# Exploring a nanobody's interface with a DUF2190 protein

The target is a DUF2190 domain-containing protein from Actinomycetes.

Target sequence: MSNPTFSLGELTRKAGKPVEKFRLVKETEGKIEHAGAEDFPFGVITEAAAPQTGPEDNVLAHGLPEIVRVGTTQRVVNIATDDVITAGAVVYAAADGKVSDQGSIKVGIADRAVKNGLVRVHLFHPSIFAPTAGSPAPTPAEN

Starting nanobody, numbered sequentially along the chain: DVQLVESGGGLVQPGGSLRLSCAASESLDSIDLIAWYRQGPGEQRELVAVITNKGYTVYADSVKGRFTISRDNAKNMVYLLMSNLRPEDTAVYYCNRGYDSPWGQGTQVTVSS

In silico complex, binder last:
Amino acid sequence: MSNPTFSLGELTRKAGKPVEKFRLVKETEGKIEHAGAEDFPFGVITEAAAPQTGPEDNVLAHGLPEIVRVGTTQRVVNIATDDVITAGAVVYAAADGKVSDQGSIKVGIADRAVKNGLVRVHLFHPSIFAPTAGSPAPTPAEN
Amino acid sequence: DVQLVESGGGLVQPGGSLRLSCAASESLDSIDLIAWYRQGPGEQRELVAVITNKGYTVYADSVKGRFTISRDNAKNMVYLLMSNLRPEDTAVYYCNRGYDSPWGQGTQVTVSS
């Protein structure tokens, strides 16, 4: 599943807390953690990560890398959910980087119904569902 | 990158109708979703409508029941049919596949008597 969106909009970040794959994340002081229901997500992760908190901490100590790739652009991705979500439903941010069919922060549209605690989501950049922030001015029509 | 070009804007009286077009440079099947946005004078750009590659649609509350987004895969076109237009619909309309994609020049819609 190396999809066409894999090379676009991926950034690397250190985990600020333990994070699980298939979760939405937010960025706090340059590091990531699971996004909550009231957060505009920074992006989504497909690999787990955890911080190194002392000089002896490393991948061998906790079995996880500290740095993870974060998908920040439009993509089709599985995201964890505790809810029943039907295809075509608007998908919202929820606790612990999960998603729900109810909420305040829209993050995408379900492509398929929930299967095995995961929903396949057309995840869009959070700005598509909220007032635009930081978008460039319209392309000039000047000559 | 996929290029999206807006067209079909113009001047229309309140209560009128207009169909905007979004021409894609590549097959729509390779594009997961396309959205229409609009930006009024002095305002931030806002979402109007979304259509996915499976045809699921989402609309802003302000346009539900008046606007219809559709797609024609054979022509690589996405359309926004706007009905019962109001002065507050006056804006430059853009189609885009996401925040990270470059914005086009847009197409101006002006609703005034």
């Amino acid at each position: 599943m190396s999809n066409p969106t894999f090379s676009l909009g991926e950034l690397t970040r250190k985990a600020g807390k333990p994070v699980e794959k298939f979760r939405l994340v937010k960025e706090t002081e340059g590091k990531i953690e699971h996004a909550g229901a009231e957060d505009f997500p920074f992006g989504v992760i497909t690999e787990a990560a955890a911080p190194q908190t002392g000089p002896e901490d490393n991948v061998l100590a906790h079995g996880l890398p500290e740095i993870v790739r974060v998908g920040t652009t439009q993509r089709v991705v599985n995201i964890a959910t505790d809810d029943v979500i039907t295809a075509g439903a608007v998908v919202y941010a929820a606790a612990d980087g999960k998603v729900s069919d109810q909420g305040s922060i829209k993050v995408g549209i379900a492509d398929r119904a929930v299967k095995n605690g995961l929903v396949r989501v057309h995840l869009f950049h959070p700005s598509i569902f909220a007032p635009t922030a930081g978008s460039p001015a319209p392309t000039p029509a000047e000559n | 990158d996929v290029q999206l070009v807006e067209s079909g804007g113009g001047l229309v009286q309140p209560g009128g109708s207009l169909r905007l077009s979004c021409a894609a440079s590549e097959s729509l099947d390779s594009i997961d979703l396309i959205a229409w946005y609009r930006q009024g004078p002095g305002e931030q750009r806002e979402l109007v409508a979304v259509i996915t590659n499976k045809g699921y649609t989402v609309y802003a509350d302000s346009v539900k029941g008046r606007f219809t987004i559709s797609r024609d895969n054979a022509k690589n076109m996405v359309y926004l049919l706007m009905s019962n237009l109001r002065p507050e619909d006056t804006a430059v309309y853009y189609c885009n596949r996401g925040y990270d994609s470059p914005w086009g020049q847009g197409t101006q819609v002006t609703v005034s008597s």

All structures and all effects of sequence changes described here are computed predictions, not measurements.

## Candidate 1: D32→T and T52→E

Q: Does the nanobody bind more tightly with D32→T in CDR1 and T52→E in CDR2?

A: No, predicted binding is weaker. Originally, D32 rests against target V76, and T52 against target I109 and H122. The candidate has no reliable pose, so its new contacts are unknown. A charged glutamate may sit poorly beside that isoleucine, but either replacement could be responsible. The starting sequence remains the working design.

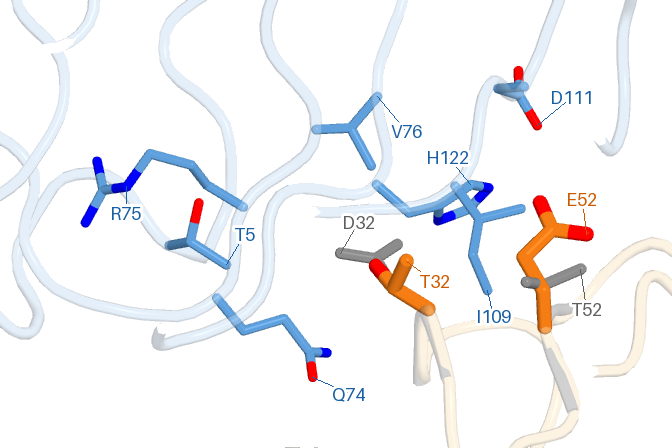
D32→T and T52→E overlaid on the earlier pose near target V76, I109 and H122, with old side chains gray, new ones orange and target residues blue. Throughout, dashed lines are the polar contacts of just the one model drawn; the text counts only contacts that most of the models share.

## Candidate 2: G98→F

Q: What happens to affinity when G98→F is introduced into CDR3?

A: Predicted affinity falls, so glycine stays. G98 only grazes target Q74, and the phenylalanine version cannot be placed with confidence. The ring may be too bulky here, or may alter the loop's shape.

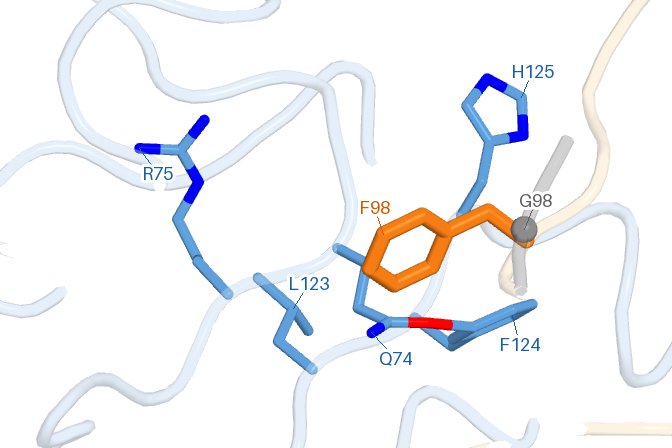
G98→F overlaid on the earlier pose near target Q74, F124 and H125.

## Candidate 3: L33→R and G98→E

Q: What is the verdict on L33→R in CDR1 with G98→E in CDR3?

A: Detrimental in the prediction, and neither is kept. L33 lies against target Q74 and H122, while G98 brushes that same glutamine. With two long, charged side chains in their place, no dependable pose emerges. The cost of partly burying those charges is one possible reason.

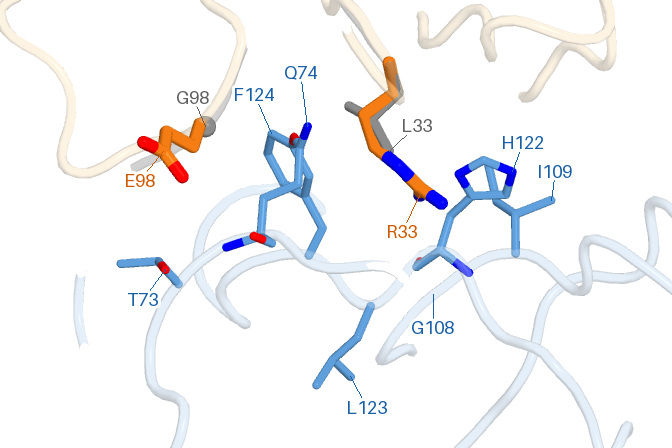
L33→R and G98→E overlaid on the earlier pose near target Q74, H122 and F124.

## Candidate 4: V58→L

Q: With V58→L in CDR2, would the binder hold the target more firmly?

A: No, it is predicted to hold less firmly, and the replacement is dropped. V58 meets the hydrophobic strand residues V90 and I109 of the target. Leucine is also hydrophobic but reaches farther, so crowding is plausible, although the pose is too uncertain to show it.

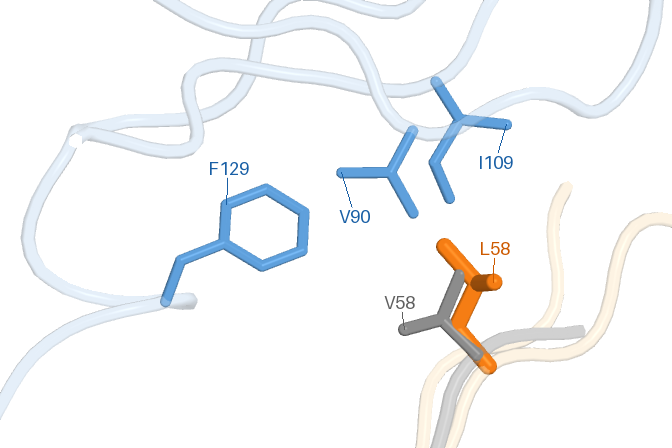
V58→L overlaid on the earlier pose near target V90, I109 and F129.

## Candidate 5: Y56→I

Q: Does Y56→I in CDR2 give tighter binding than the working design?

A: No, modelled binding weakens, so tyrosine stays. Y56 covers target A87 and G88, small residues that can let a flat ring approach the backbone. Branched isoleucine may fit that surface less well, and it yields no trustworthy pose.

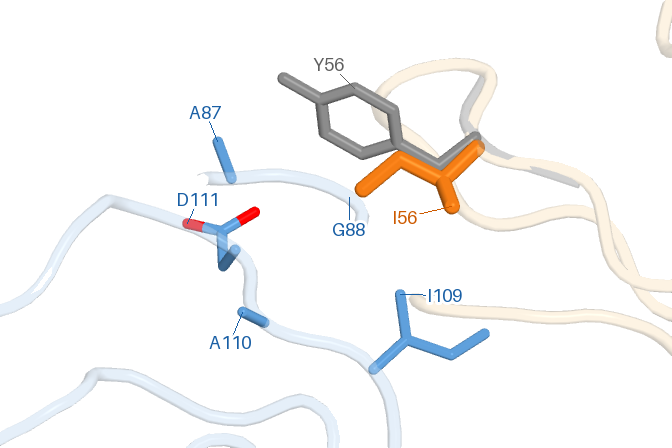
Y56→I overlaid on the earlier pose near target A87, G88 and I109.

## Candidate 6: D32→N and Y56→R

Q: How does affinity respond to D32→N in CDR1 and Y56→R in CDR2?

A: Computed affinity falls, and both are discarded. The pair removes a negative charge beside target V76 and swaps the ring on target A87 and G88 for a flexible, positive side chain. The resulting pose is uncertain, and the two effects cannot be separated.

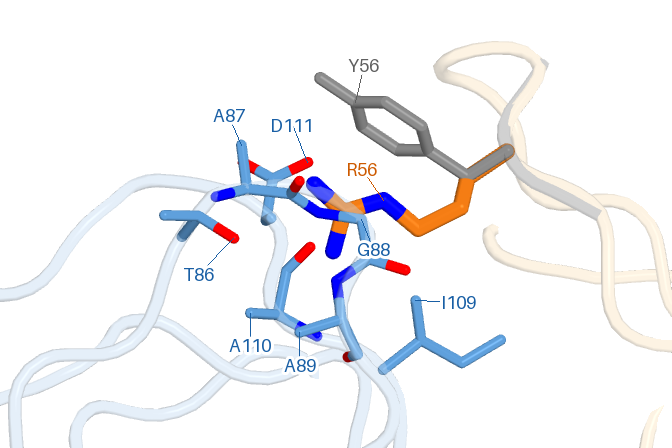
Y56→R overlaid on the earlier pose near target A87, G88 and D111.

## Candidate 7: N53→D

Q: What is the verdict on N53→D in CDR2?

A: Beneficial for predicted binding, and D53 joins the working design. N53 makes only glancing contact with target D111 and H122. Aspartate puts a negative charge near target D111, which should be unfavorable, so the local contacts do not explain the gain.

The pose also shifts. Binder N96 and Y99 gain backbone hydrogen bonds to target Q74 and T73, respectively, and binder D100 meets target S7. These additions may outweigh the repulsion.

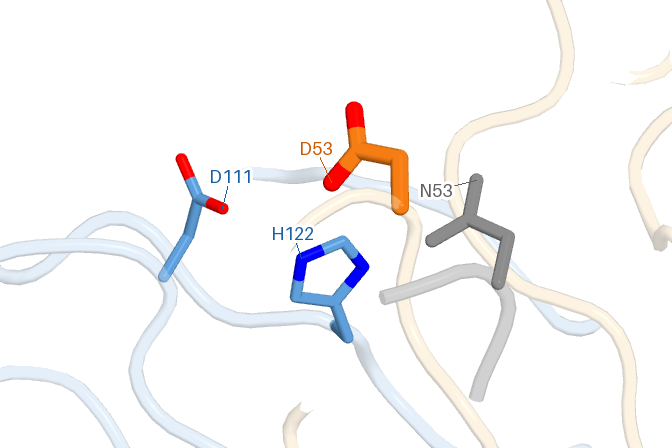
N53→D beside target D111 and H122.

## Candidate 8: V50→P and G98→D

Q: Would the binder hold on more firmly with V50→P in CDR2 and G98→D in CDR3?

A: Yes, the predicted hold is firmer, and both are carried forward. Proline's compact, nonpolar ring keeps valine's contacts with target I109 and F124. D98 settles against target Q74, whereas glycine only skimmed target T73 and Q74.

As the pose moves, binder T52 meets target I109, binder Y99 meets target H125, and binder R97 gains a backbone hydrogen bond to target Q74. In exchange, binder L33 and Y37 lose contact with that glutamine, and Y37 also leaves target H125. This comparison cannot credit either replacement alone.

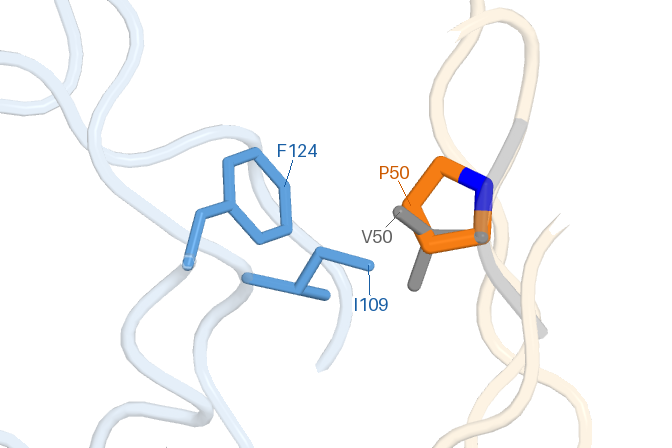
V50→P beside target I109 and F124.

## Candidate 9: P50→V and V58→A

Q: Do P50→V and V58→A, both in CDR2, tighten binding?

A: No, predicted binding is essentially unchanged, so the working design stands. Valine at 50 touches target I109 and F124 just as proline does. The shorter A58 keeps target I109 but loses target V90, and a shift in pose brings binder K54 near the similarly positive target R112. The replacements could each be neutral or could offset one another.

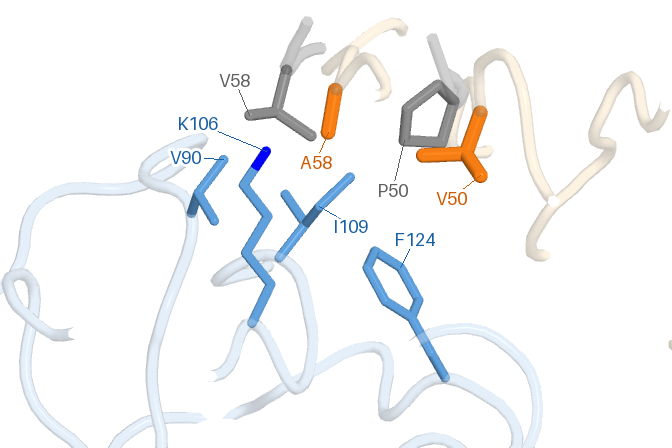
P50→V and V58→A with target V90, K106, I109 and F124.

## Candidate 10: K54→P

Q: What happens to affinity when CDR2 receives K54→P?

A: Predicted affinity falls sharply, so lysine stays. K54 lies against target D111, forms a salt bridge with it and hydrogen bonds to its backbone. Proline has no positive charge and restricts the loop's shape. Either could explain why no convincing pose remains.

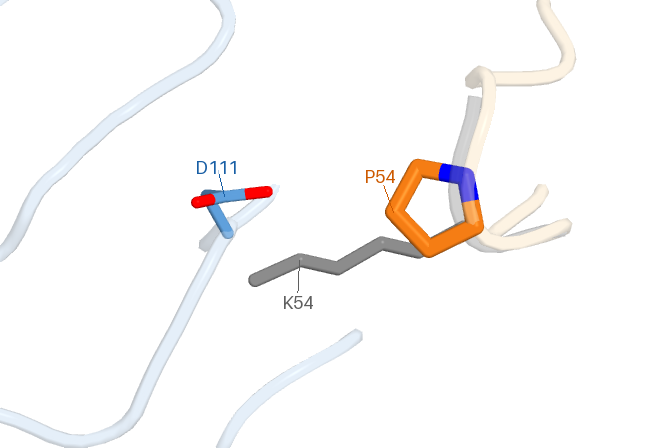
K54→P overlaid on the earlier pose beside target D111.

## Candidate 11: D98→T

Q: What is the verdict on D98→T in CDR3?

A: Detrimental to modelled binding, so D98 is retained. Both side chains rest on target Q74, leaving the difference unexplained by contacts. Aspartate's charge or shape may suit this loop better than threonine, which branches close to the backbone.

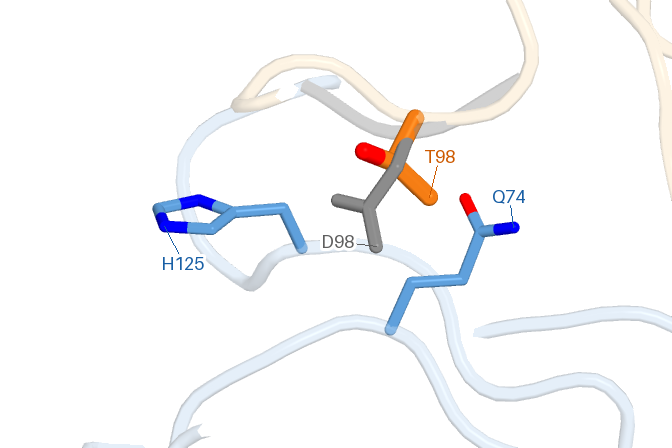
D98→T beside target Q74 and H125.

## Candidate 12: D32→Y and Y99→M

Q: Would D32→Y in CDR1 and Y99→M in CDR3 give a firmer hold?

A: No, the predicted hold is far weaker, and neither is adopted. Y32 still touches target V76, but M99 reaches only target H125, where tyrosine also reached target I128. The pose shifts, separating binder L47 from target F124 and binder P50 from target I109, and breaking the salt bridge from binder D61 to target K106. These scattered losses may account for the size of the drop.

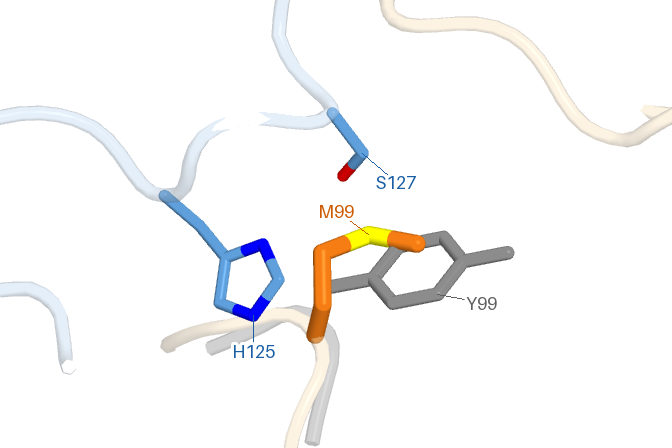
Y99→M near target H125 and S127, with the old binder overlaid on the new pose.

## Candidate 13: P50→K and R97→H

Q: Is binding tighter with P50→K in CDR2 and R97→H in CDR3?

A: No, computed binding is much weaker, and both are rejected. P50 sits on target I109 and F124, while R97 makes a backbone hydrogen bond to target Q74. Lysine's charge is probably costly on that hydrophobic patch, though histidine might also disturb CDR3. There is no reliable pose to help distinguish these explanations.

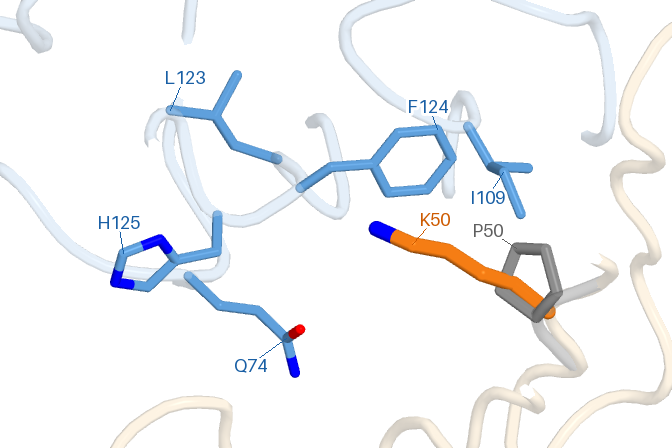
P50→K overlaid on the earlier pose near target Q74, I109 and F124.

## Candidate 14: D32→V

Q: What does D32→V in CDR1 do to affinity?

A: Predicted affinity drops steeply, and aspartate stays. D32 touches target V76, a seemingly natural partner for another valine, yet the candidate cannot be confidently positioned. That contact does not explain the loss. Aspartate may instead matter for loop shape or for its interaction with water.

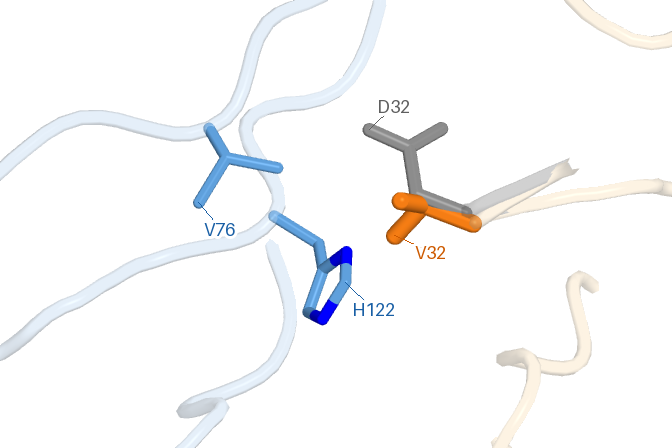
D32→V overlaid on the earlier pose near target V76 and H122.

## Candidate 15: L33→Y and Y99→Q

Q: What is the verdict on L33→Y in CDR1 with Y99→Q in CDR3?

A: Detrimental in the prediction, leaving the working design unchanged. Y33 keeps leucine's contact with target H122 and adds target Q74 and F124. Q99, however, finds no stable partner where tyrosine lay against target H125 and I128.

The shifted pose also parts binder D32 from target V76 and binder T52 from target I109. Binder R97 loses its backbone hydrogen bond to target Q74, and binder K54 approaches the positive target R112. The losses appear to outweigh anything the larger residue at 33 adds.

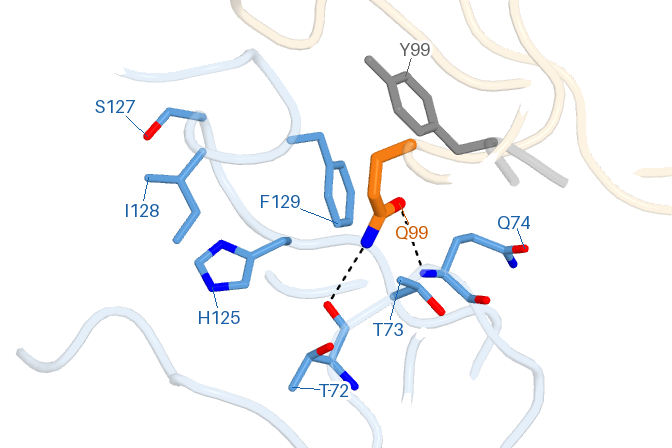
Y99→Q with target residues including Q74, H125 and I128.

## Candidate 16: V58→A

Q: With V58→A alone in CDR2, would the binder hold on more firmly?

A: Yes, the predicted hold is firmer, and A58 enters the working design. Alanine gives up valine's contact with target V90 and keeps target I109. Alongside the loss with leucine in candidate 4, this suggests that a small side chain fits more comfortably here.

Candidate 9 differs from this one only by valine at 50 and brings no gain, which suggests that proline is preferable there, at least alongside A58.

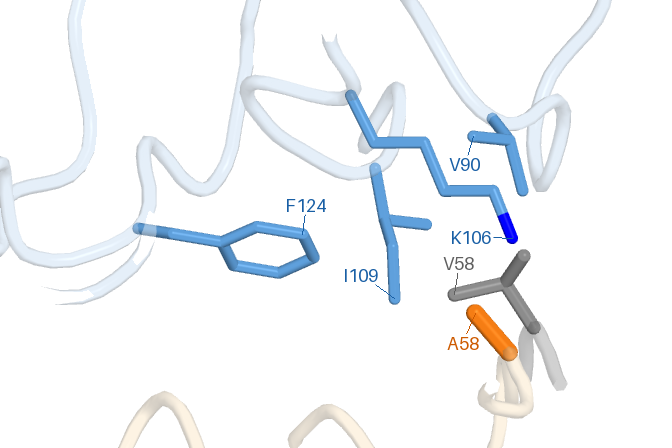
V58→A with target V90, K106, I109 and F124.

## Candidate 17: Y59→H

Q: Does the nanobody bind more tightly with Y59→H in CDR2?

A: No, predicted binding is about the same, and Y59 stays. Although the pose shifts, both residues make a backbone hydrogen bond to target K106. A main-chain interaction plausibly depends little on which ring is attached.

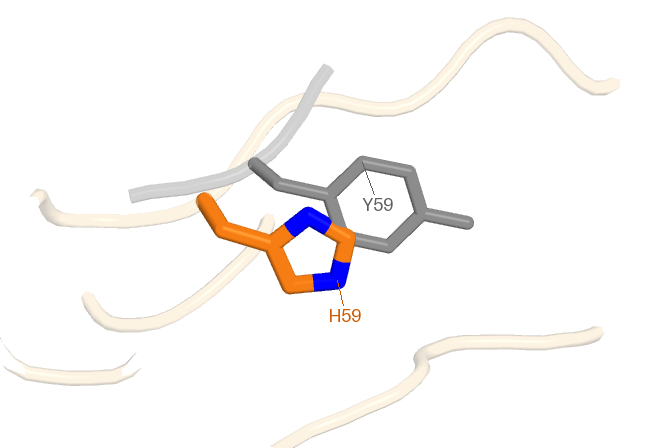
Y59→H, with no target residue close enough to be drawn.

## What the predictions favor

The best design carries V50→P, N53→D, V58→A and G98→D. It has a confidently modelled interface and is predicted to bind far better than the starting nanobody.

Final sequence: DVQLVESGGGLVQPGGSLRLSCAASESLDSIDLIAWYRQGPGEQRELVAPITDKGYTAYADSVKGRFTISRDNAKNMVYLLMSNLRPEDTAVYYCNRDYDSPWGQGTQVTVSS

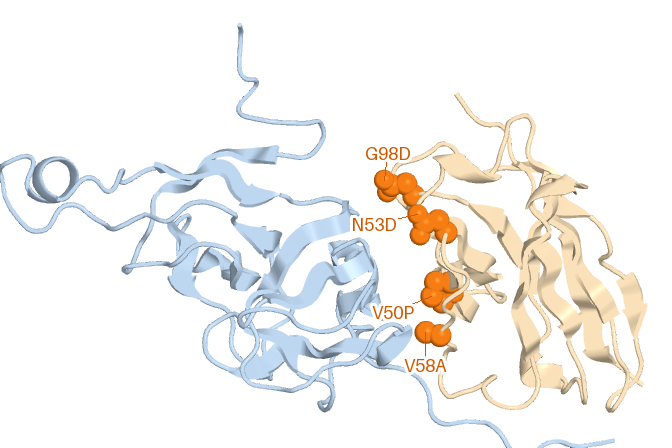
The final complex, with the target pale blue, the binder pale orange and side chains that differ from the start as orange spheres.

The predictions favor compact, nonpolar side chains around target I109 and F124: proline at binder position 50 and alanine at 58, with T52 and L33 also touching this patch. Binder Y37 and L47 extend the contact to target I128. Tyrosine appears to suit position 56, over target A87 and G88, and position 99, against target H125, S127 and I128, although 99 is never changed alone.

Among polar contacts, the strongest case is for lysine at binder position 54, paired with target D111. Binder Y59 and D61 engage target K106, while binder R97 and D100 hydrogen bond to target Q74 and H125, respectively. Aspartate is favored at binder positions 32, 53 and 98, for reasons that direct contacts do not settle.

Single replacements in the binder argue against valine at 32, proline at 54, isoleucine at 56, leucine at 58, and phenylalanine or threonine at 98. Paired replacements suggest, less firmly, keeping new charges away from the target's I109, H122 and F124 surface.